# Substitutions in a nanobody against a Bacillus cytotoxicus DUF2712 protein

The target is a DUF2712 domain-containing protein from Bacillus cytotoxicus, or possibly one domain of it.

Target sequence: MSLKKKFYAGVLTTAMVATAAVPALANNHGDTYFNFSFGSGGGASYTDARQKNDDSSGYVKIGGFYGNVLNAQVRIVGGNYAHVKAEEPNLSTSDVGRGIYLSNYVKESGLNSARLKVSTGKSLDGGGVYGVWSPDSI

Starting nanobody (VHH): QVQLQESGGGLVQPGGSLRLSCAASGSIANYFWVGWYRQPPGKQREWVATITKDGKLSYADSVKGRFAISRDNAKNTVYLQMNDLKPEDTAVYYCNAGRPRSDSWGQGTQVTVSS

This is the structural model for those sequences.
């Protein structure tokens, strides 16, 4: 029965990797730095998940854009990448340095963790955006 | 909250250069970036340049290739080298240290580019 032993070991390893994605975090109105690069085609990038302790708004502040990326859409998503009801403003260079509160329904949707999604459109030669974010504003 | 003080502004002719300095009264290690903004006459304040704590540089399109931001971590000082100045660069220039909920701002230094 060595075949079942080998199969179970392989399956167990794969299943454990899939189930360990959500870390437990203690305090989540402090801010976390992000810096995302995008190619010329744009796309979306997500932060690591952070625990969401209450139903308060998320928060983002853009520190800068670089290259030919001049704006980005931002939204709070569930830690499982679920696109719950949420604001998704388009922020530009005129928003650099301004704190933005992001309404979302992550906690109300029964989720206990959140990510910041940052997305851009096409640009000549690409670029990026950096800032800080928090899943809870309180 | 650190105190920020700008210096190095003045009157300069088009094509000229100025170097702005921003001295912090204490550690800015809790700040993810520091940078420069400016407020042209009769306009809203606009972003100019930012440098992150890990050294990433960012510039507004209107100043790319003409301005250079740098920092000296040992002196808690940020610099803005401004070359090939144009009349549209006329503004009060403000130093900023970015933090999560409340920014620190300097009092501003006037830069006037006039023939």
């Amino acid at each position: 029965m060595s075949l079942k032993k080998k199969f179970y070991a392989g399956v167990l390893t794969t299943a454990m990797v899939a189930t360990a994605a959500v870390p437990a975090l203690a305090n989540n109105h402090g801010d976390t730095y992000f810096n995302f690069s995008f190619g010329s085609g744009g796309g979306a990038s997500y932060t690591d998940a952070r625990q969401k302790n209450d139903d308060s708004s998320g928060y983002v502040k853009i520190g800068g854009f670089y290259g030919n990326v001049l704006n980005a859409q931002v939204r709070i998503v569930g830690g499982n990448y679920a696109h719950v009801k949420a604001e998704e403003p388009n922020l530009s260079t005129s928003d650099v340095g301004r704190g933005i509160y992001l309404s979302n329904y992550v906690k109300e949707s029964g989720l206990n963790s959140a990510r910041l999604k940052v997305s851009t459109g096409k640009s000549l030669d690409g670029g990026g955006v950096y800032g800080v974010w928090s899943p809870d504003s309180i | 909250q650190v105190q920020l003080q700008e210096s190095g502004g003045g009157l300069v002719q088009p094509g000229g250069s100025l170097r702005l300095s921003c001295a912090a009264s204490g550690s800015i290690a809790n700040y993810f970036w520091v940078g420069w903004y400016r407020q042209p006459p009769g306009k809203q304040r606009e972003w100019v340049a930012t440098i992150t704590k890990d050294g990433k540089l960012s510039y507004a399109d209107s100043v790319k290739g003409r301005f250079a931001i740098s920092r000296d971590n040992a002196k808690n000082t940020v610099y803005l080298q401004m070359n090939d100045l144009k009349p549209e660069d006329t503004a009060v220039y403000y130093c900023n240290a970015g933090r999560p909920r409340s920014d620190s701002w300097g009092q501003g230094t006037q830069v006037t580019v006039s023939s």

The site is mainly a face of β-strands, where target Tyr33, Tyr130 and Val132 offer packing surface, Gly63 and Gly64 leave the backbone accessible, and Lys61 and nearby Asp31 supply charge. Numbering is sequential along each chain and follows no antibody scheme.

Nothing here was measured in a laboratory: all structures and binding effects are computed. Each design makes one nanobody substitution in the baseline, the best sequence so far.

## p.Thr50Val

Thr50, in CDR2, hydrogen-bonds to the backbone of target Gly63 and packs against target Tyr130. With valine, predicted affinity falls sharply, and no reliable pose emerges. Valine has a similar shape but no hydroxyl, which suggests that the hydrogen bond matters.

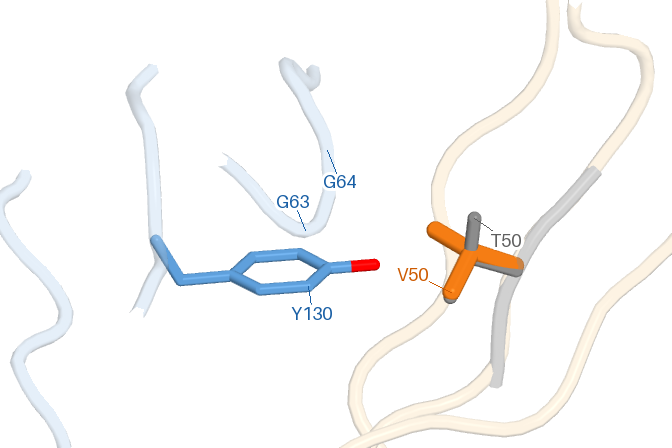
The p.Thr50Val site near target Gly63 and Tyr130, with the old side chain gray, the new one orange and target residues blue. These views use one predicted model apiece and draw its polar contacts as dashes; only those that persist from model to model count as bonds in the text.

## p.Ser58Thr

Ser58, also in CDR2, lies against target Gly64 and Tyr130 and hydrogen-bonds to the latter. Threonine ranks far worse and leaves the binding mode uncertain. Since the hydroxyl is retained, the added methyl group may simply not fit.

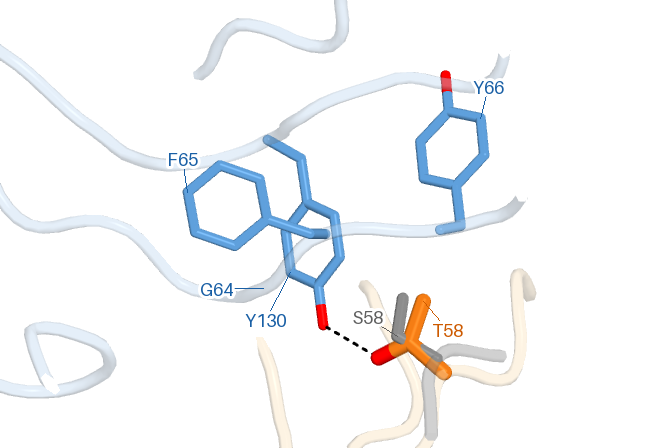
Close-up of p.Ser58Thr with target Gly64, Phe65, Tyr66 and Tyr130.

## p.Ser58Gly

Glycine removes the same serine's side chain, and with it the hydrogen bond to target Tyr130. Predicted affinity is essentially unchanged, so the baseline stays. Gly58 only grazes target Phe65, Tyr66 and Tyr130, and nanobody Arg99 loses its backbone hydrogen bond to target Lys61. Smallness seems to matter more here than the hydroxyl.

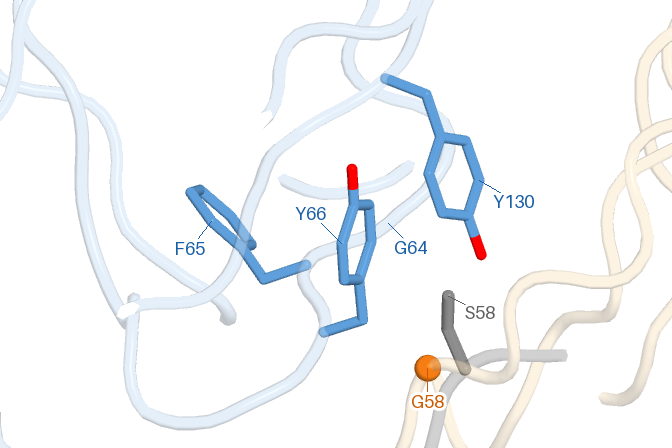
Target Gly64, Phe65, Tyr66 and Tyr130 around p.Ser58Gly.

## p.Arg101Ala

Arg101, in CDR3, forms a salt bridge with target Asp31 and rests on target Tyr59. Alanine is predicted to diminish binding greatly. The complex cannot be placed with confidence, plausibly because this baseline depends on the arginine's charge and reach.

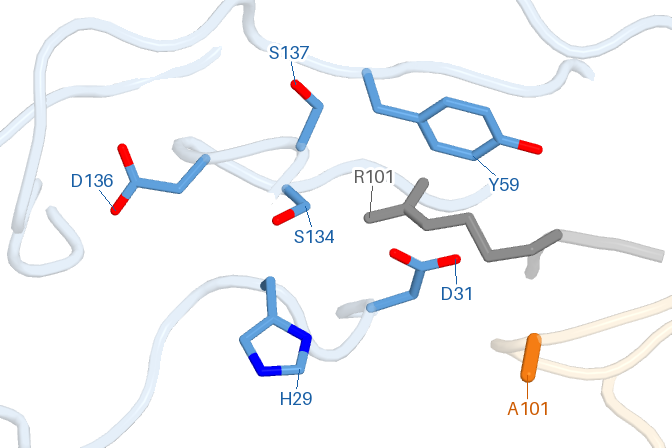
The p.Arg101Ala site with target residues including Asp31 and Tyr59.

## p.Trp33Leu

Trp33, in CDR1, spans target Lys61, Gly63, Tyr130, Gly131 and Val132. The leucine design ranks worse and has no dependable pose. A smaller aliphatic side chain probably cannot cover this patch as a flat indole does.

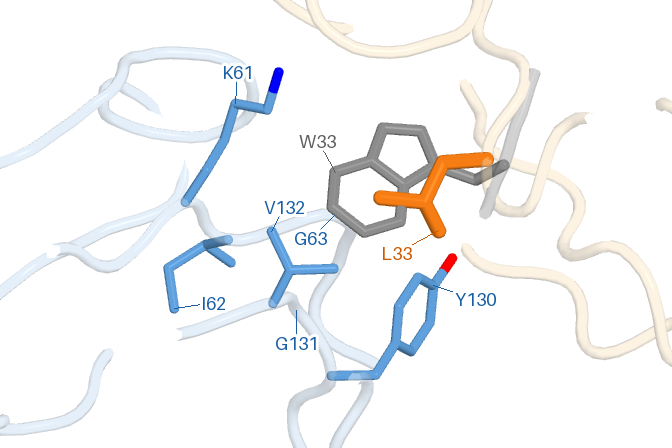
Close-up of p.Trp33Leu among target Lys61, Gly63, Tyr130 and Val132.

## p.Leu57Phe

Leu57, in CDR2, only brushes target Tyr66. Phenylalanine is computed to be unfavorable. Its contact with that tyrosine is just as marginal, so the contacts do not explain the result.

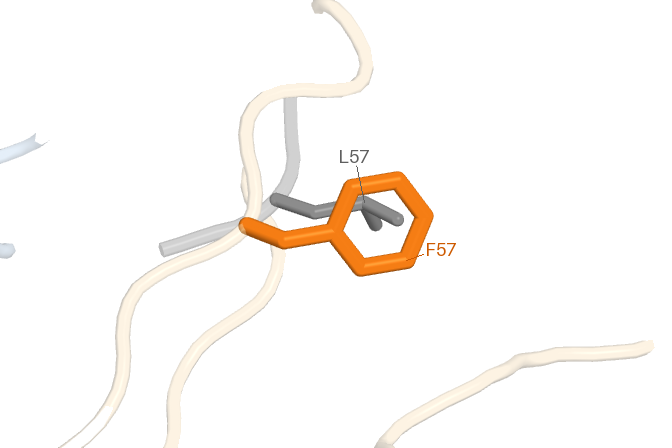
The p.Leu57Phe site, with no target residue near enough to draw.

## p.Gly98Phe

Gly98, in CDR3, makes no consistent contact with the target. Phenylalanine is predicted to boost binding greatly, and this design becomes the baseline.

The ring packs against target Lys61 and Val132, probably filling vacant space beside the patch that nanobody Trp33 covers. This apparently outweighs two losses: the backbone hydrogen bond from nanobody Arg99 to target Lys61, and the packing of nanobody Arg101 on target Tyr59.

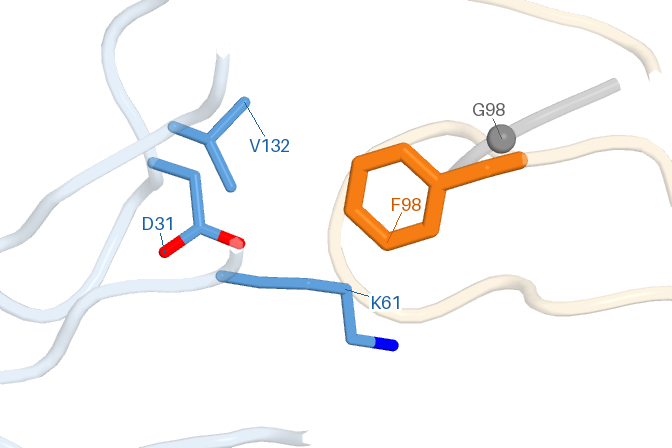
Target Asp31, Lys61 and Val132 around p.Gly98Phe.

## p.Ser58Val

In this baseline, Ser58 keeps its contacts with target Gly64 and Tyr130 and also hydrogen-bonds to the backbone of target Phe65. Valine ranks far worse.

Val58 touches only target Tyr66, and the pose shifts. Nanobody Asp54 reaches target Tyr33, but nanobody Trp33 leaves target Lys61 and Ile62, and framework Trp47 leaves target Gly64. As with threonine, a branched side chain seems too bulky.

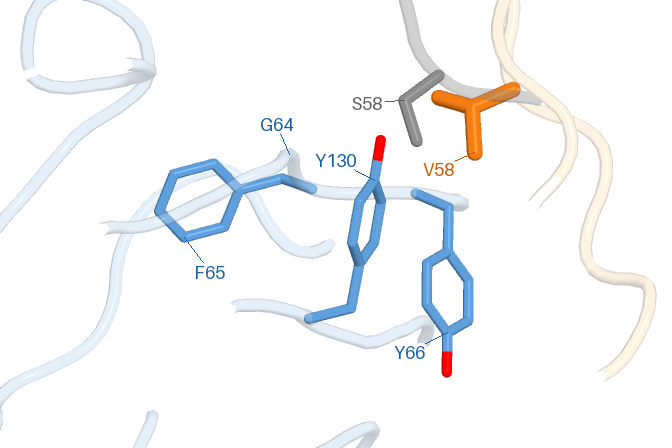
Close-up of p.Ser58Val with target Gly64, Phe65, Tyr66 and Tyr130.

## p.Trp33Phe

Nanobody Trp33 now covers target Tyr33 and Ile62 as well as its original patch. Predicted affinity falls steeply with phenylalanine.

The smaller ring keeps most contacts but misses target Lys61 and Ile62, and framework Asp61 parts from target Leu70. Nanobody Arg101 regains its contacts with target Asp31 and Tyr59, without rescuing the design. Together with leucine, this suggests that the full indole is needed.

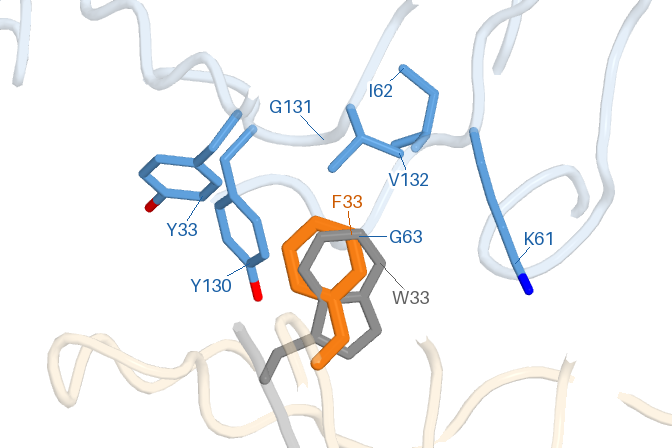
The p.Trp33Phe site with target Tyr33, Lys61, Ile62, Tyr130 and Val132.

## p.Asp103Ser

Asp103, in CDR3, forms a salt bridge with target Lys61. Serine is predicted to diminish binding. It makes no lasting target contact, and nanobody Trp33 loses touch with target Ile62. The lost charge pair is the likely cause.

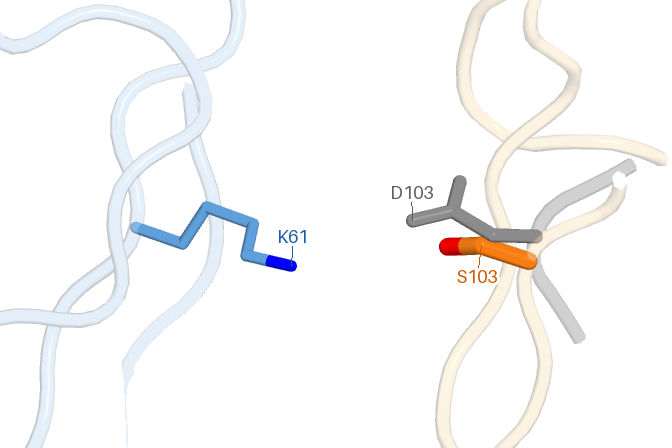
Close-up of p.Asp103Ser and target Lys61.

## p.Lys56Gly

Lys56, in CDR2, packs against target Tyr66 and Tyr130. The glycine design ranks about level with the baseline and is not kept. Both contacts disappear, as does the hydrogen bond from nanobody Ser58 to the target Phe65 backbone, so the lysine seems to offer little net benefit.

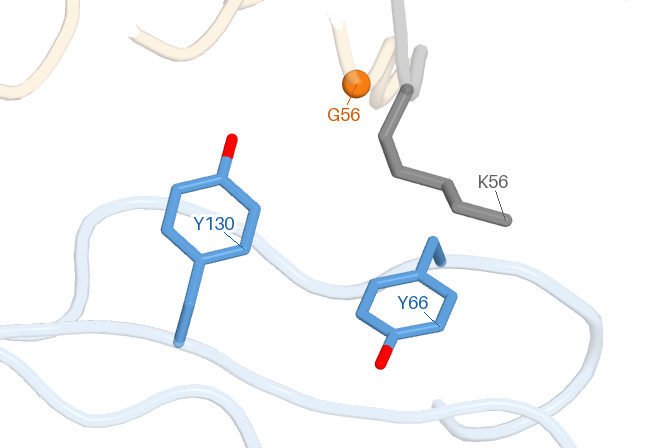
Target Tyr66 and Tyr130 beside p.Lys56Gly.

## p.Phe98Trp

Tryptophan enlarges the ring of Phe98, which sits against target Lys61 and Val132. The substitution is computed to be strongly unfavorable.

Trp98 keeps both contacts and adds target Asp31, while nanobody Thr50 gains packing on target Tyr130. However, the salt bridge from nanobody Asp103 to target Lys61 breaks, and nanobody Trp33 loses target Tyr33. The larger ring probably crowds its neighbors.

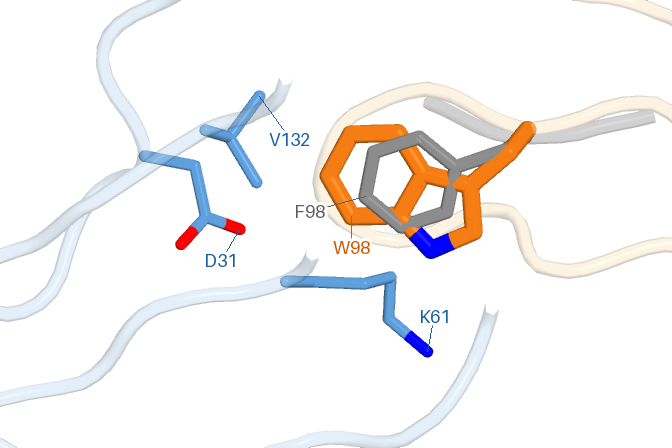
The p.Phe98Trp site with target Asp31, Lys61 and Val132.

## p.Lys56Thr

Threonine puts a short polar side chain where Lys56 lies against target Tyr66 and Tyr130. Predicted affinity rises, and the substitution joins p.Gly98Phe in the baseline.

Thr56 retains both tyrosine contacts and adds a hydrogen bond to target Asn35, although nanobody Ser58 loses its bond to the target Phe65 backbone. Pairing packing with a hydrogen bond may explain its advantage over lysine and glycine.

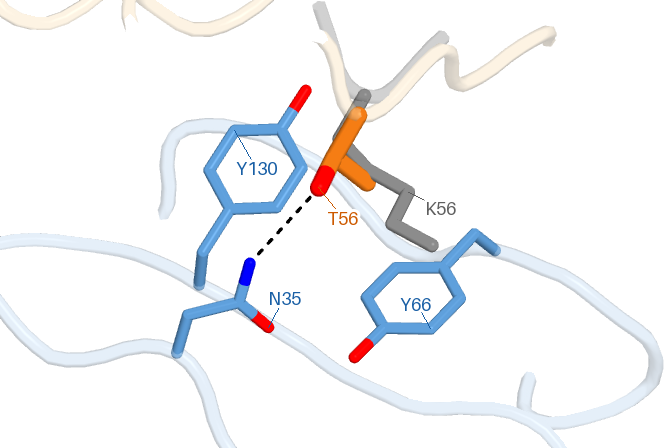
Close-up of p.Lys56Thr with target Asn35, Tyr66 and Tyr130.

## p.Ser58Asp

Ser58 here packs on target Gly64, Tyr66 and Tyr130, still hydrogen-bonding to the last. With aspartate, the design ranks worse.

Asp58 touches only target Tyr66, and the nanobody shifts much as it does with valine. Its Lys53 and Asp54 meet target Tyr33, while its Trp33 and Trp47 shed contacts. Limited room again seems likely, perhaps compounded by the cost of burying a charge.

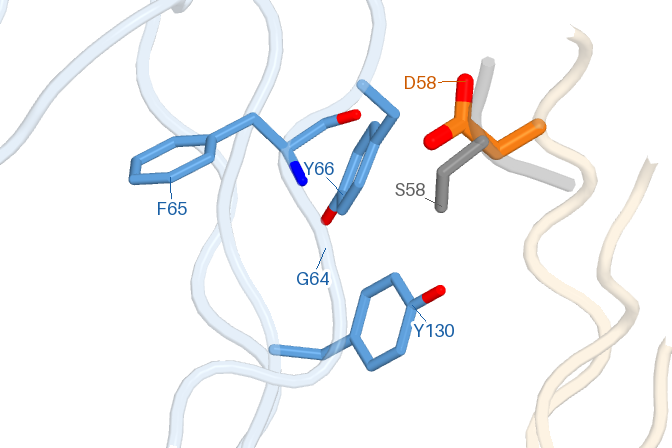
Target Gly64, Phe65, Tyr66 and Tyr130 around p.Ser58Asp.

## p.Thr52Asp

Thr52, in CDR2, packs against target Tyr130. Aspartate is predicted to boost binding and is carried into the baseline.

Asp52 keeps that contact, hydrogen-bonds to target Tyr33 and Asn35, and packs on that same Tyr33. Nanobody Lys53 also meets this tyrosine, while nanobody Trp33 releases it. The gain probably comes from a carboxylate accepting hydrogen bonds from a nearby hydroxyl and amide.

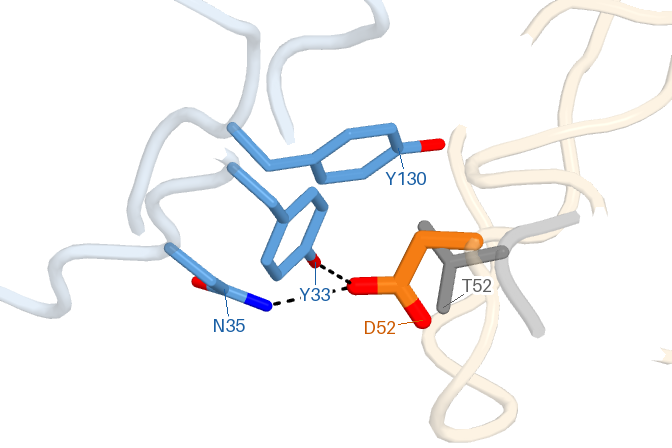
The p.Thr52Asp site with target Tyr33, Asn35 and Tyr130.

## p.Ser58Gln

Glutamine offers a longer neutral side chain where Ser58 contacts target Gly64 and Tyr130. Predicted affinity falls markedly.

Gln58 hydrogen-bonds to the backbone of target Phe65 and Tyr66 but loses target Tyr130. Nanobody Asp54 gains a bond to target Tyr33, yet Thr56 loses its bond to target Asn35, and nanobody Trp47 and Asp52 each lose a packing contact. The extra bulk seems to cost more than the new bonds return.

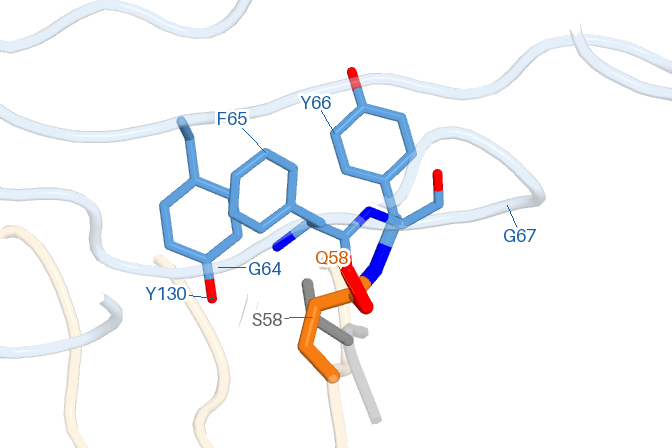
Close-up of p.Ser58Gln with target Gly64, Phe65, Tyr66 and Tyr130.

## p.Thr50Phe

Thr50 now hydrogen-bonds to target Tyr130 as well as to the target Gly63 backbone. Phenylalanine is computed to be highly unfavorable. The ring makes only glancing contact with those residues, and nanobody Asp103 loses its salt bridge to target Lys61. Like valine, it lacks the hydroxyl this position appears to need.

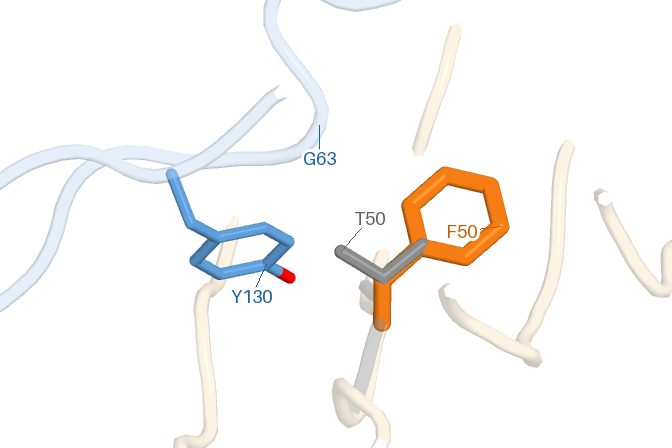
Target Gly63 and Tyr130 beside p.Thr50Phe.

## The resulting nanobody

The best design combines p.Gly98Phe, p.Lys56Thr and p.Thr52Asp. It ranks far better than the start, and its interface is predicted with confidence.

Final sequence: QVQLQESGGGLVQPGGSLRLSCAASGSIANYFWVGWYRQPPGKQREWVATIDKDGTLSYADSVKGRFAISRDNAKNTVYLQMNDLKPEDTAVYYCNAFRPRSDSWGQGTQVTVSS

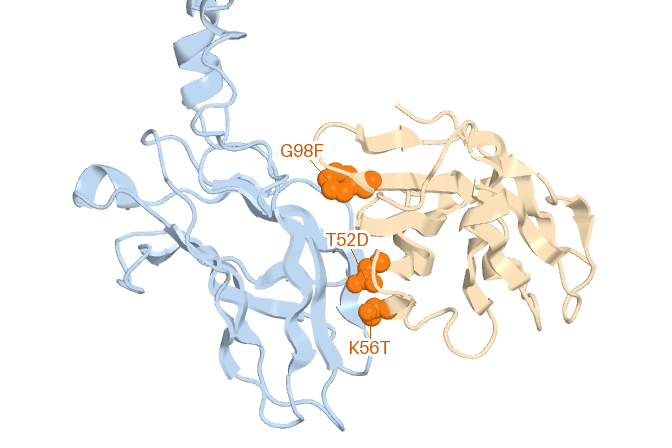
The whole final complex, with the target pale blue, the nanobody pale orange and the substituted side chains as orange spheres.

## What this target wants from a binder

The predictions favor aromatic cover over the strand face around target Lys61 and Val132: tryptophan at nanobody position 33 and phenylalanine at 98. Framework Trp47, never varied, extends the packing to target Gly64, Thr93 and Val96.

In CDR2, they favor short polar side chains: Thr50 bonding to target Gly63 and Tyr130, Asp52 to target Tyr33 and Asn35, and Thr56 to target Asn35. Position 58 does best with serine or glycine. In CDR3, nanobody Asp103 is favored as the partner of target Lys61. Nanobody Arg101 appears important at the start, although it has no steady contact in the final model.

The models argue against shrinking nanobody Trp33, enlarging Phe98 to tryptophan, making position 50 nonpolar, placing phenylalanine at 57, or putting anything larger than serine at 58. Added contacts are predicted to help most when the surrounding interface stays largely intact.